# A nanobody against a YokE-like PH domain

The target is a YokE-like PH domain-containing protein from an unclassified Butyrivibrio: MAKVGPELMNEMLNPLLQNGETYEAAAYAELTPKFPIMMYFGALGALLGGAPRPCFIGLTQSKINYVIFGGLKNDKIMGTGSINLNEITKVKISDKLFVKRAAIKVEKKKTVFSIRKKLKNIPDQERSLQIIIDRLSALSESLKKTA

The starting nanobody, numbered sequentially along its chain, is: EVQLQASGGGLVQAGGSLRLSCAASGRTFSLLGMAWFRQAPGKEREFVTAILLRYGSTSYTDSVKGRFTISRDNAKNTVYLEMNSLKPEDTAVYYCATPNGRIFIPGAGPGAMDYWGQGTQVTVSS

The predicted pose of the binder on its target:
């Protein structure tokens, strides 16, 4: 975690922005793999099992972008993702001791983030978490009304 | 929906070169990456190379490092595979593929992909 901070977060998240987009919030999180580990991470990844994977997430007006990172110096991009907010079919938010957990479904596929409440090396982490959770909570309420 | 069209295969002598193309159409604005896979006769489809479209960073299976180069042309929504120093063991049907946009992990197996181009045959003679 020695190199995990705002500079690295911006470097990894910014290439995922499309023209005119900016991040309203960005945070450190951990992705819980909900897909076949062998199929995505190979045999070494299977030895790690369903262990959470470090990532950065960024909220734009229309999307949640994320970058899964790794390597000995936390400098390798292991994967990226993007979830259009208008395609989300269900959101469940759980409050845990050190994280808030967001389970996000698009049709039948589920993406689960555990977003740290605080990190020493990312001073805006707590504020960013609030922004992301408020947006997801608002979306969850909207989805209940149209169901 | 994304449609992928792979082309550029052919017959070449060992040591020769080929350039494959994968053109994407449809909802291409959300593409995160593109991967090439190959399938030799009697074998499973295997990962060859991938590019992260927003970063330009690339990954390669060990057997093609230094010989193959993946690149992109954003204006044409096309990804290229330059194959140099071709060997008979490179003989296979080559496919380009991408997932449906939510996650892309370079080096992931074929089951991680949702959209496939039709194959293009590469044959390397001795």
């Amino acid at each position: 975690m020695a190199k995990v901070g705002p500079e690295l977060m911006n470097e990894m998240l910014n290439p995922l922005l499309q023209n005119g987009e900016t991040y309203e919030a960005a945070a450190y999180a951990e992705l819980t793999p909900k897909f076949p580990i062998m199929m995505y991470f190979g045999a070494l990844g299977a030895l790690l099992g369903g262990a959470p994977r470090p990532c950065f997430i960024g909220l734009t007006q229309s999307k949640i972008n994320y970058v899964i990172f790794g390597g000995l110096k936390n400098d390798k991009i292991m994967g990226t993702g993007s979830i259009n907010l208008n395609e989300i079919t269900k959101v469940k938010i759980s409050d845990k001791l050190f994280v808030k957990r967001a389970a996000i479904k698009v049709e039948k596929k589920k993406t689960v983030f555990s977003i740290r409440k605080k990190l020493k090396n990312i001073p805006d982490q707590e504020r960013s978490l609030q922004i992301i959770i408020d947006r997801l909570s608002a979306l969850s309420e909207s989805l209940k009304k149209t169901a | 929906e994304v449609q992928l069209q792979a082309s550029g295969g052919g017959l070449v002598q060992a040591g020769g070169s080929l350039r494959l193309s994968c053109a994407a159409s449809g909802r291409t604005f959300s593409l995160l990456g593109m991967a090439w896979f190959r399938q030799a006769p009697g074998k499973e489809r295997e990962f060859v190379t991938a590019i992260l479209l927003r970063y330009g960073s690339t990954s390669y299976t060990d057997s093609v490092k230094g010989r193959f180069t993946i690149s992109r042309d954003n204006a044409k929504n096309t990804v290229y595979l330059e194959m140099n120093s071709l060997k008979p063991e490179d003989t296979a049907v080559y496919y380009c593929a991408t997932p449906n946009g939510r996650i892309f992990i370079p080096g992931a197996g074929p089951g991680a992909m949702d959209y496939w181009g039709q194959g293009t045959q590469v044959t390397v003679s001795s």

All structures and binding effects described here are computed, not measured.

## CDR3 and CDR2 against the target's strands and helices

The first step substitutes G to Y at position 101 and F to S at position 104, both in CDR3. G101 grazes target S82, and F104 forms a backbone hydrogen bond with target T80. Computed binding goes down sharply, and the binder has no reliable pose. A bulky tyrosine may crowd the strand, or the loop may need the phenylalanine ring.

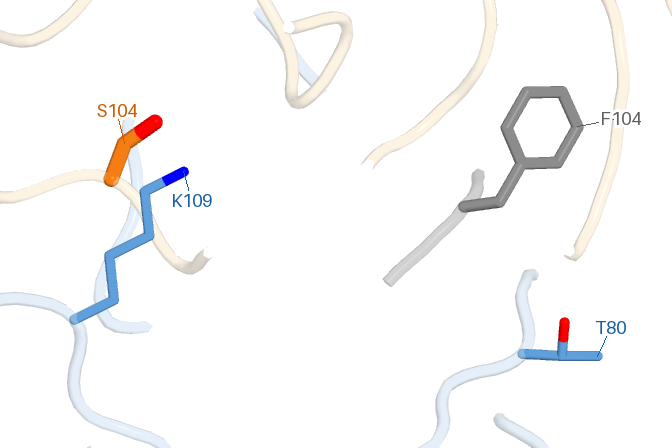
F to S at position 104 near target T80 and K109, with the variant laid onto the earlier pose (old side chain gray, new orange, target blue). Dashes in these pictures mark polar contacts in a single prediction; some don't hold up in repeat predictions, and the text doesn't count them.

Next come Y to I at position 55 in CDR2 and G to D at position 109 in CDR3. Y55 hydrogen-bonds to the target's M12 backbone and rests against P15, L16, I77 and T80, while G109 pairs backbones with target M39. Predicted binding is far weaker, with no trustworthy placement. Isoleucine may fit the tyrosine's patch poorly, or aspartate may disfavor a turn that glycine allows.

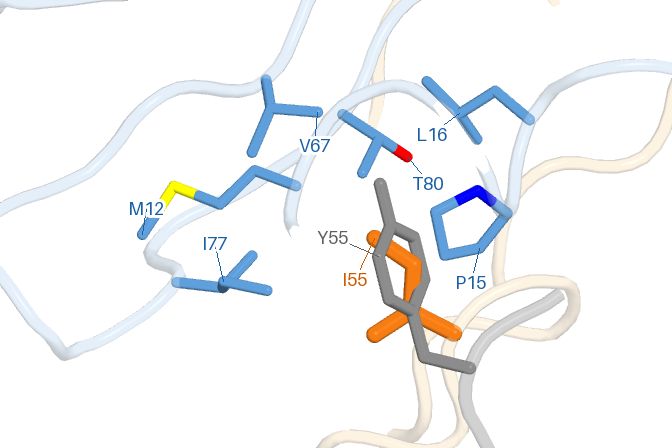
Y to I at position 55, with target M12, P15, L16, I77 and T80.

The third step changes I to T at position 103 and I to A at position 105. I103 lies against target F35 and Y66, and I105 against Y40 and F41. The variant is predicted to bind more weakly. T103 hydrogen-bonds to Y66, but A105 only brushes target M78 and G79, and binder A108 and A112 lose Y40. One polar bond probably cannot replace the hydrophobic cover over these aromatics.

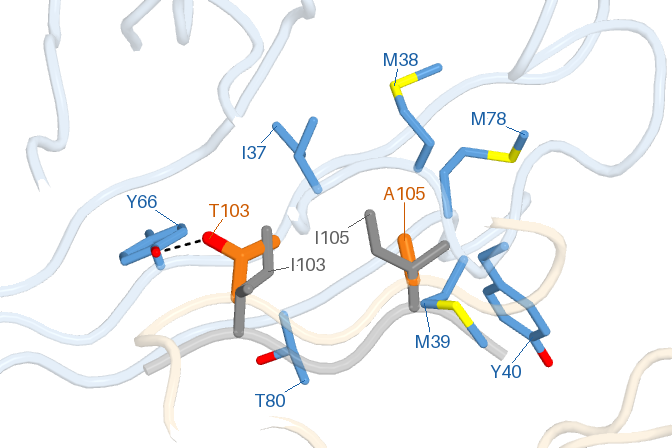
I to T at position 103 and I to A at position 105, near target Y40, Y66 and M78.

Step four pairs S to E at position 57 with R to Q at position 102. S57 has no persistent contact. R102 makes backbone hydrogen bonds with target Y66 and S82 and leans on V106 and K109, bringing two positive charges together. Computed binding goes up, and both substitutions enter the working design. Q102 keeps the hydrogen bonds and V106, E57 skims target K76 and I77, and binder I103 gains target I37. Relief of charge repulsion is a plausible reason, though glutamate near K76 may also help.

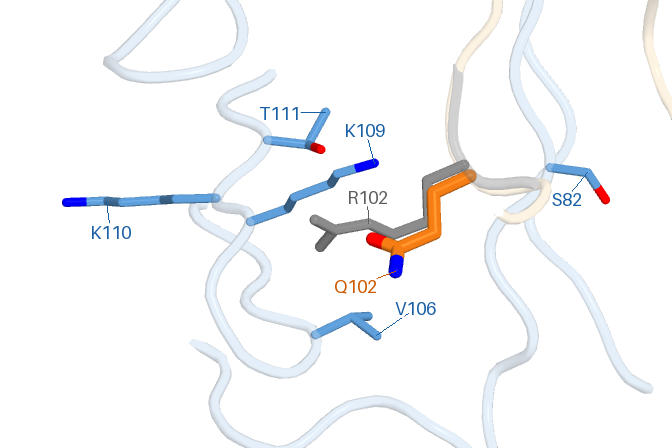
R to Q at position 102, with target S82, V106 and K109.

## The patch around target L16 and I77

Step five makes Y to T at position 55 and F to Y at position 104, altering the ring beside target L16 and the residue paired with T80. The combination is computed to be strongly unfavorable, and no dependable pose emerges. Threonine may be too small for the patch, or position 104 may have no room for a hydroxyl.

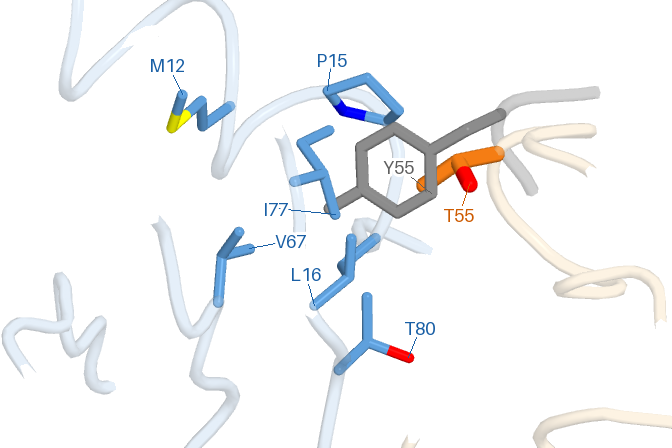
Y to T at position 55, with target M12, P15, L16 and I77.

Then come F to Y at position 29 in CDR1 and Y to F at position 55. F29 has a backbone hydrogen bond to target Q18, and Y55 reaches the M12 backbone. Predicted binding is essentially unchanged, so the working design stays. Y29 keeps its bond, while F55 loses its own but covers target M12, P15, L16 and I77. Nonpolar contact seems to matter more at 55 than the hydroxyl.

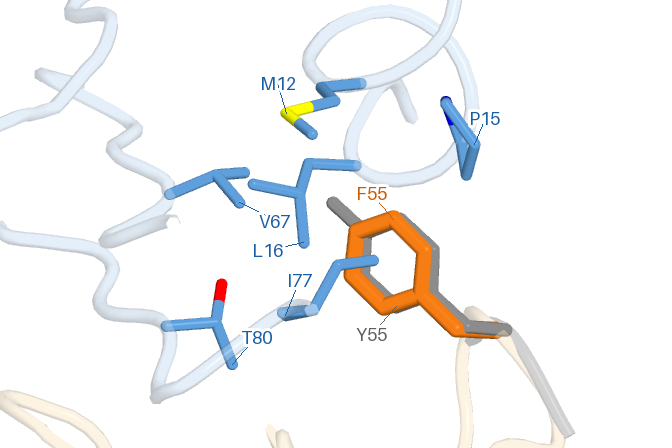
Y to F at position 55, with target M12, P15, L16 and I77.

Step seven substitutes L to F at position 52 and F to R at position 104. L52 sits against target I77, and F104 pairs with T80. The binder is predicted to bind much more weakly and cannot be placed with confidence. A ring may overfill the space beside I77, or a charge may be unwelcome at 104.

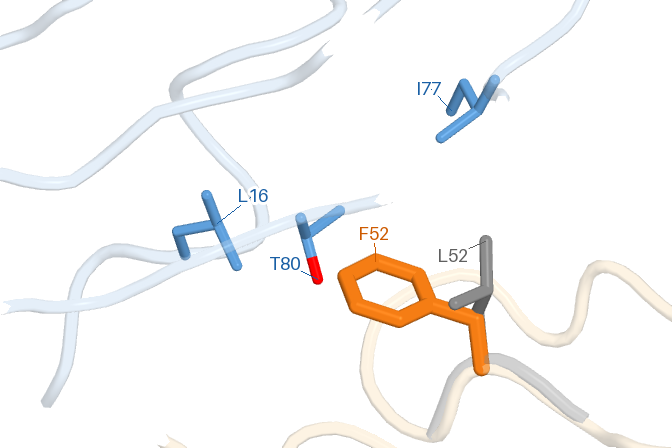
L to F at position 52 near target L16, I77 and T80, with the variant laid onto the earlier pose.

## Along target M78 to S82 and beside Y40

Step eight brings P to L at position 106 and G to E at position 111. P106 lightly touches target M78 and G79, and G111 grazes Y40. Predicted binding is stronger, and both are carried forward. L106 forms a backbone hydrogen bond with M78, while E111 only brushes target M39 and Y40. Leucine has the amide hydrogen that proline lacks, so it may extend the strand pairing, although neither substitution is tested alone.

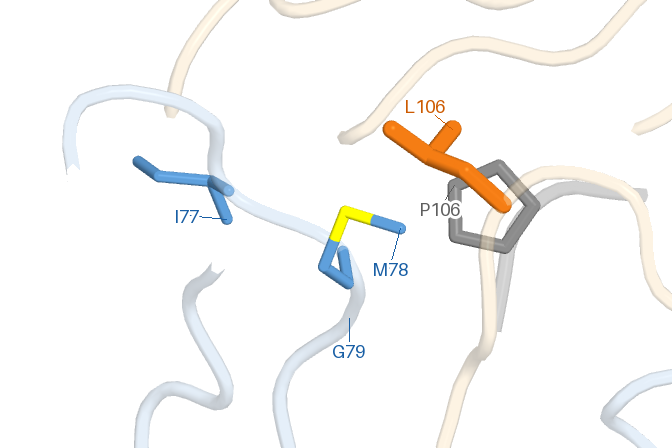
P to L at position 106, with target I77, M78 and G79.

The ninth step changes L to I at position 52, which contacts target I77, and A to I at position 112, which contacts Y40. Computed binding goes down. I112 spreads over target M39 and Y40, but I52 shifts to G79 and binder R54 stops packing against P15. Branching near the backbone at 52 may unsettle CDR2, or the bulk at 112 may displace CDR3.

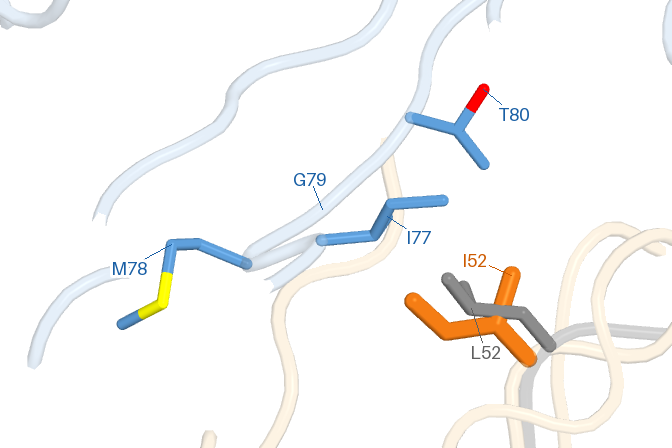
L to I at position 52, with target I77, M78, G79 and T80.

Step ten makes P to D at position 99 and M to L at position 113, two CDR3 residues with no lasting target contact. The pair is computed to be favorable and joins the working design. Neither new residue engages the target, and binder R54, Q102 and A108 each lose a contact. The contacts do not explain the gain, which might come from the loop's own conformation.

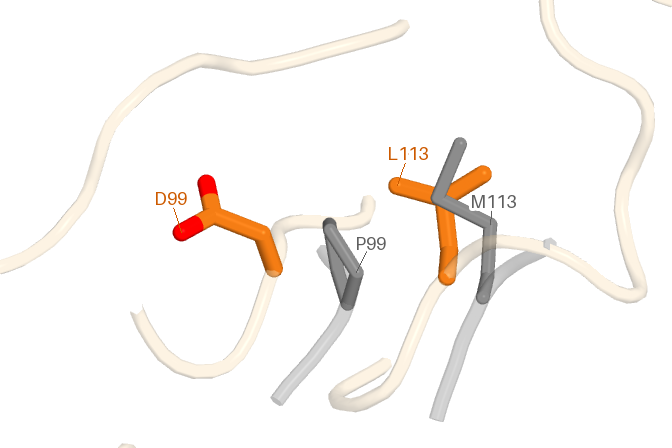
P to D at position 99 and M to L at position 113, with no target residue close enough to draw.

Step eleven combines F to L at position 104, the backbone partner of target T80, with A to I at position 112, beside Y40. Predicted binding is much weaker. L104 loses the T80 bond and just skims G79. I112 leaves Y40 for a backbone hydrogen bond with target K109, which also forms a salt bridge with binder D99. CDR3 appears to have slipped out of register.

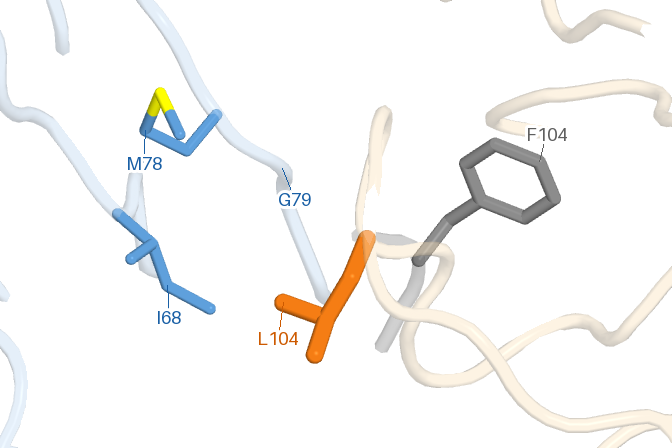
F to L at position 104 near target I68, M78 and G79, with the old binder laid onto the new pose.

Step twelve joins L to I at position 52 with F to L at position 104. L52 now contacts target I77 and G79, and F104 pairs with T80. Computed binding goes down steeply. L104 keeps its backbone bond, but I52 retains only G79 and binder Y55 loses T80. Every variant lacking F104 is predicted to bind far more weakly, which suggests that its ring matters in a way the backbone contact does not explain. It is never changed alone, however.

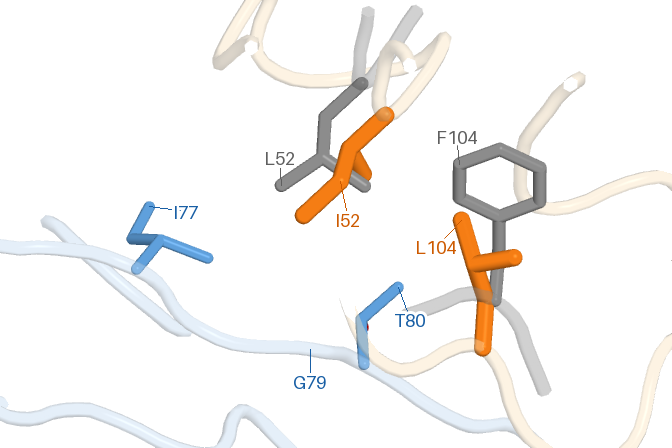
L to I at position 52 and F to L at position 104, with target I77, G79 and T80.

## The interface rim, from target P15 to K109

Step thirteen substitutes R to F at position 54 and Y to L at position 55. R54 lies on target P15 and hydrogen-bonds to the L16 backbone, while Y55 covers the patch around M12, L16 and I77. Predicted binding holds about level, and the working design is retained. F54 contacts target P15, L16 and Q18, and L55 contacts L16, V67 and I77, although binder L52 loses I77. New hydrophobic packing may offset the lost hydrogen bonds.

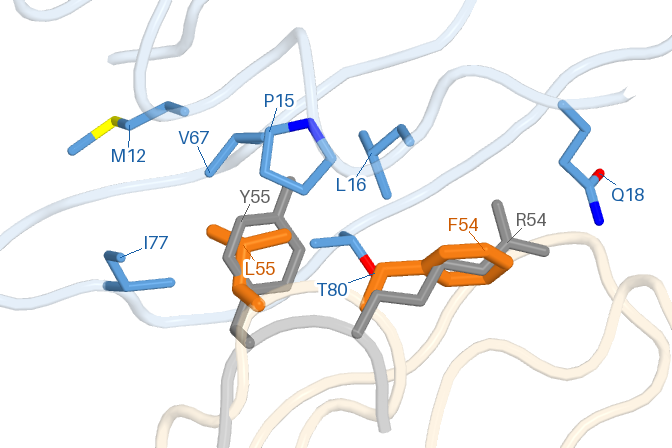
R to F at position 54 and Y to L at position 55, with target P15, L16, Q18, V67 and I77.

Next are R to W at position 54, beside target P15 and L16, and Q to Y at position 102. Q102 pairs with the target's S82 backbone and now hydrogen-bonds to K109. The change is computed to be roughly neutral and is not kept. W54 rests on P15 and L16. Y102 preserves the S82 pairing, lies against target I37, V106 and K109, and hydrogen-bonds to T111. Both sites seem to have room for rings, with no net benefit.

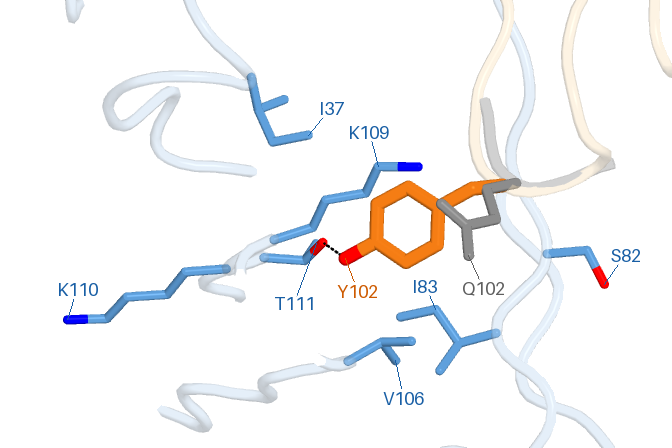
Q to Y at position 102, with target I37, S82, V106, K109 and T111.

Step fifteen changes L to T at position 32 in CDR1 and E to I at position 57. L32 sits on target G81, and E57 against I77. This variant is predicted to bind more weakly. T32 hydrogen-bonds to target T80, I57 keeps I77, and binder R54 and G101 gain hydrogen bonds to the target's backbone. Those additions may not repay losing leucine's cover of G81, or glutamate's charge near K76.

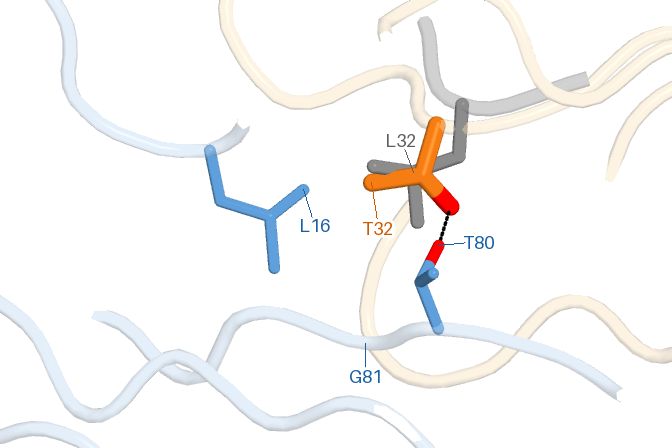
L to T at position 32, with target L16, T80 and G81.

## What the target wants

The best design is the working design from step ten, carrying E57, D99, Q102, L106, E111 and L113. Its interface is confidently modelled, and its predicted binding is far stronger than the starting nanobody's.

Its sequence is: EVQLQASGGGLVQAGGSLRLSCAASGRTFSLLGMAWFRQAPGKEREFVTAILLRYGETSYTDSVKGRFTISRDNAKNTVYLEMNSLKPEDTAVYYCATDNGQIFILGAGPEALDYWGQGTQVTVSS

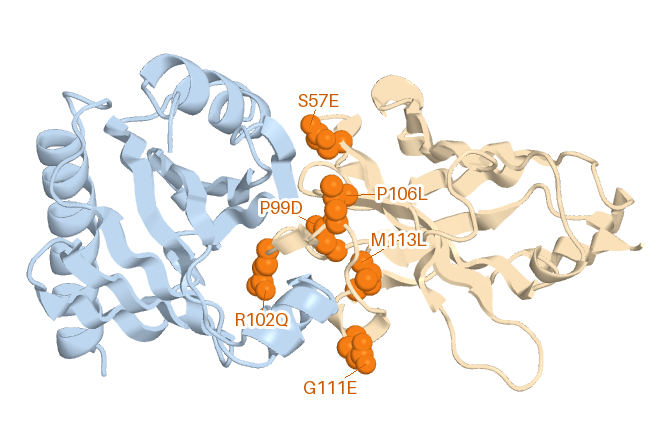
The final complex, with the target pale blue, the binder pale orange and side chains that differ from the start as orange spheres.

The predictions favor a CDR3 that pairs with the target's strand, binder positions 102, 104 and 106 meeting target S82, T80 and M78. They favor a neutral residue at 102 near target K109, phenylalanine at 104, and a backbone donor such as leucine at 106. Hydrophobic bulk suits 103 and 105, against the target's aromatics around Y40 and F41.

In CDR2, position 55 needs a sizeable hydrophobic group over target L16 and I77. Tyrosine serves, as do phenylalanine and, alongside F54, leucine. Position 54 also accepts aromatics. Leucines at 32 and 52 are best retained, as are E57, D99, E111 and L113, whose individual roles are unresolved.

The predictions argue against replacing F104, putting isoleucine or threonine at 55, enlarging A112 to isoleucine, and trading hydrophobic cover for a lone hydrogen bond. Because substitutions always come in pairs, each of these preferences is an inference.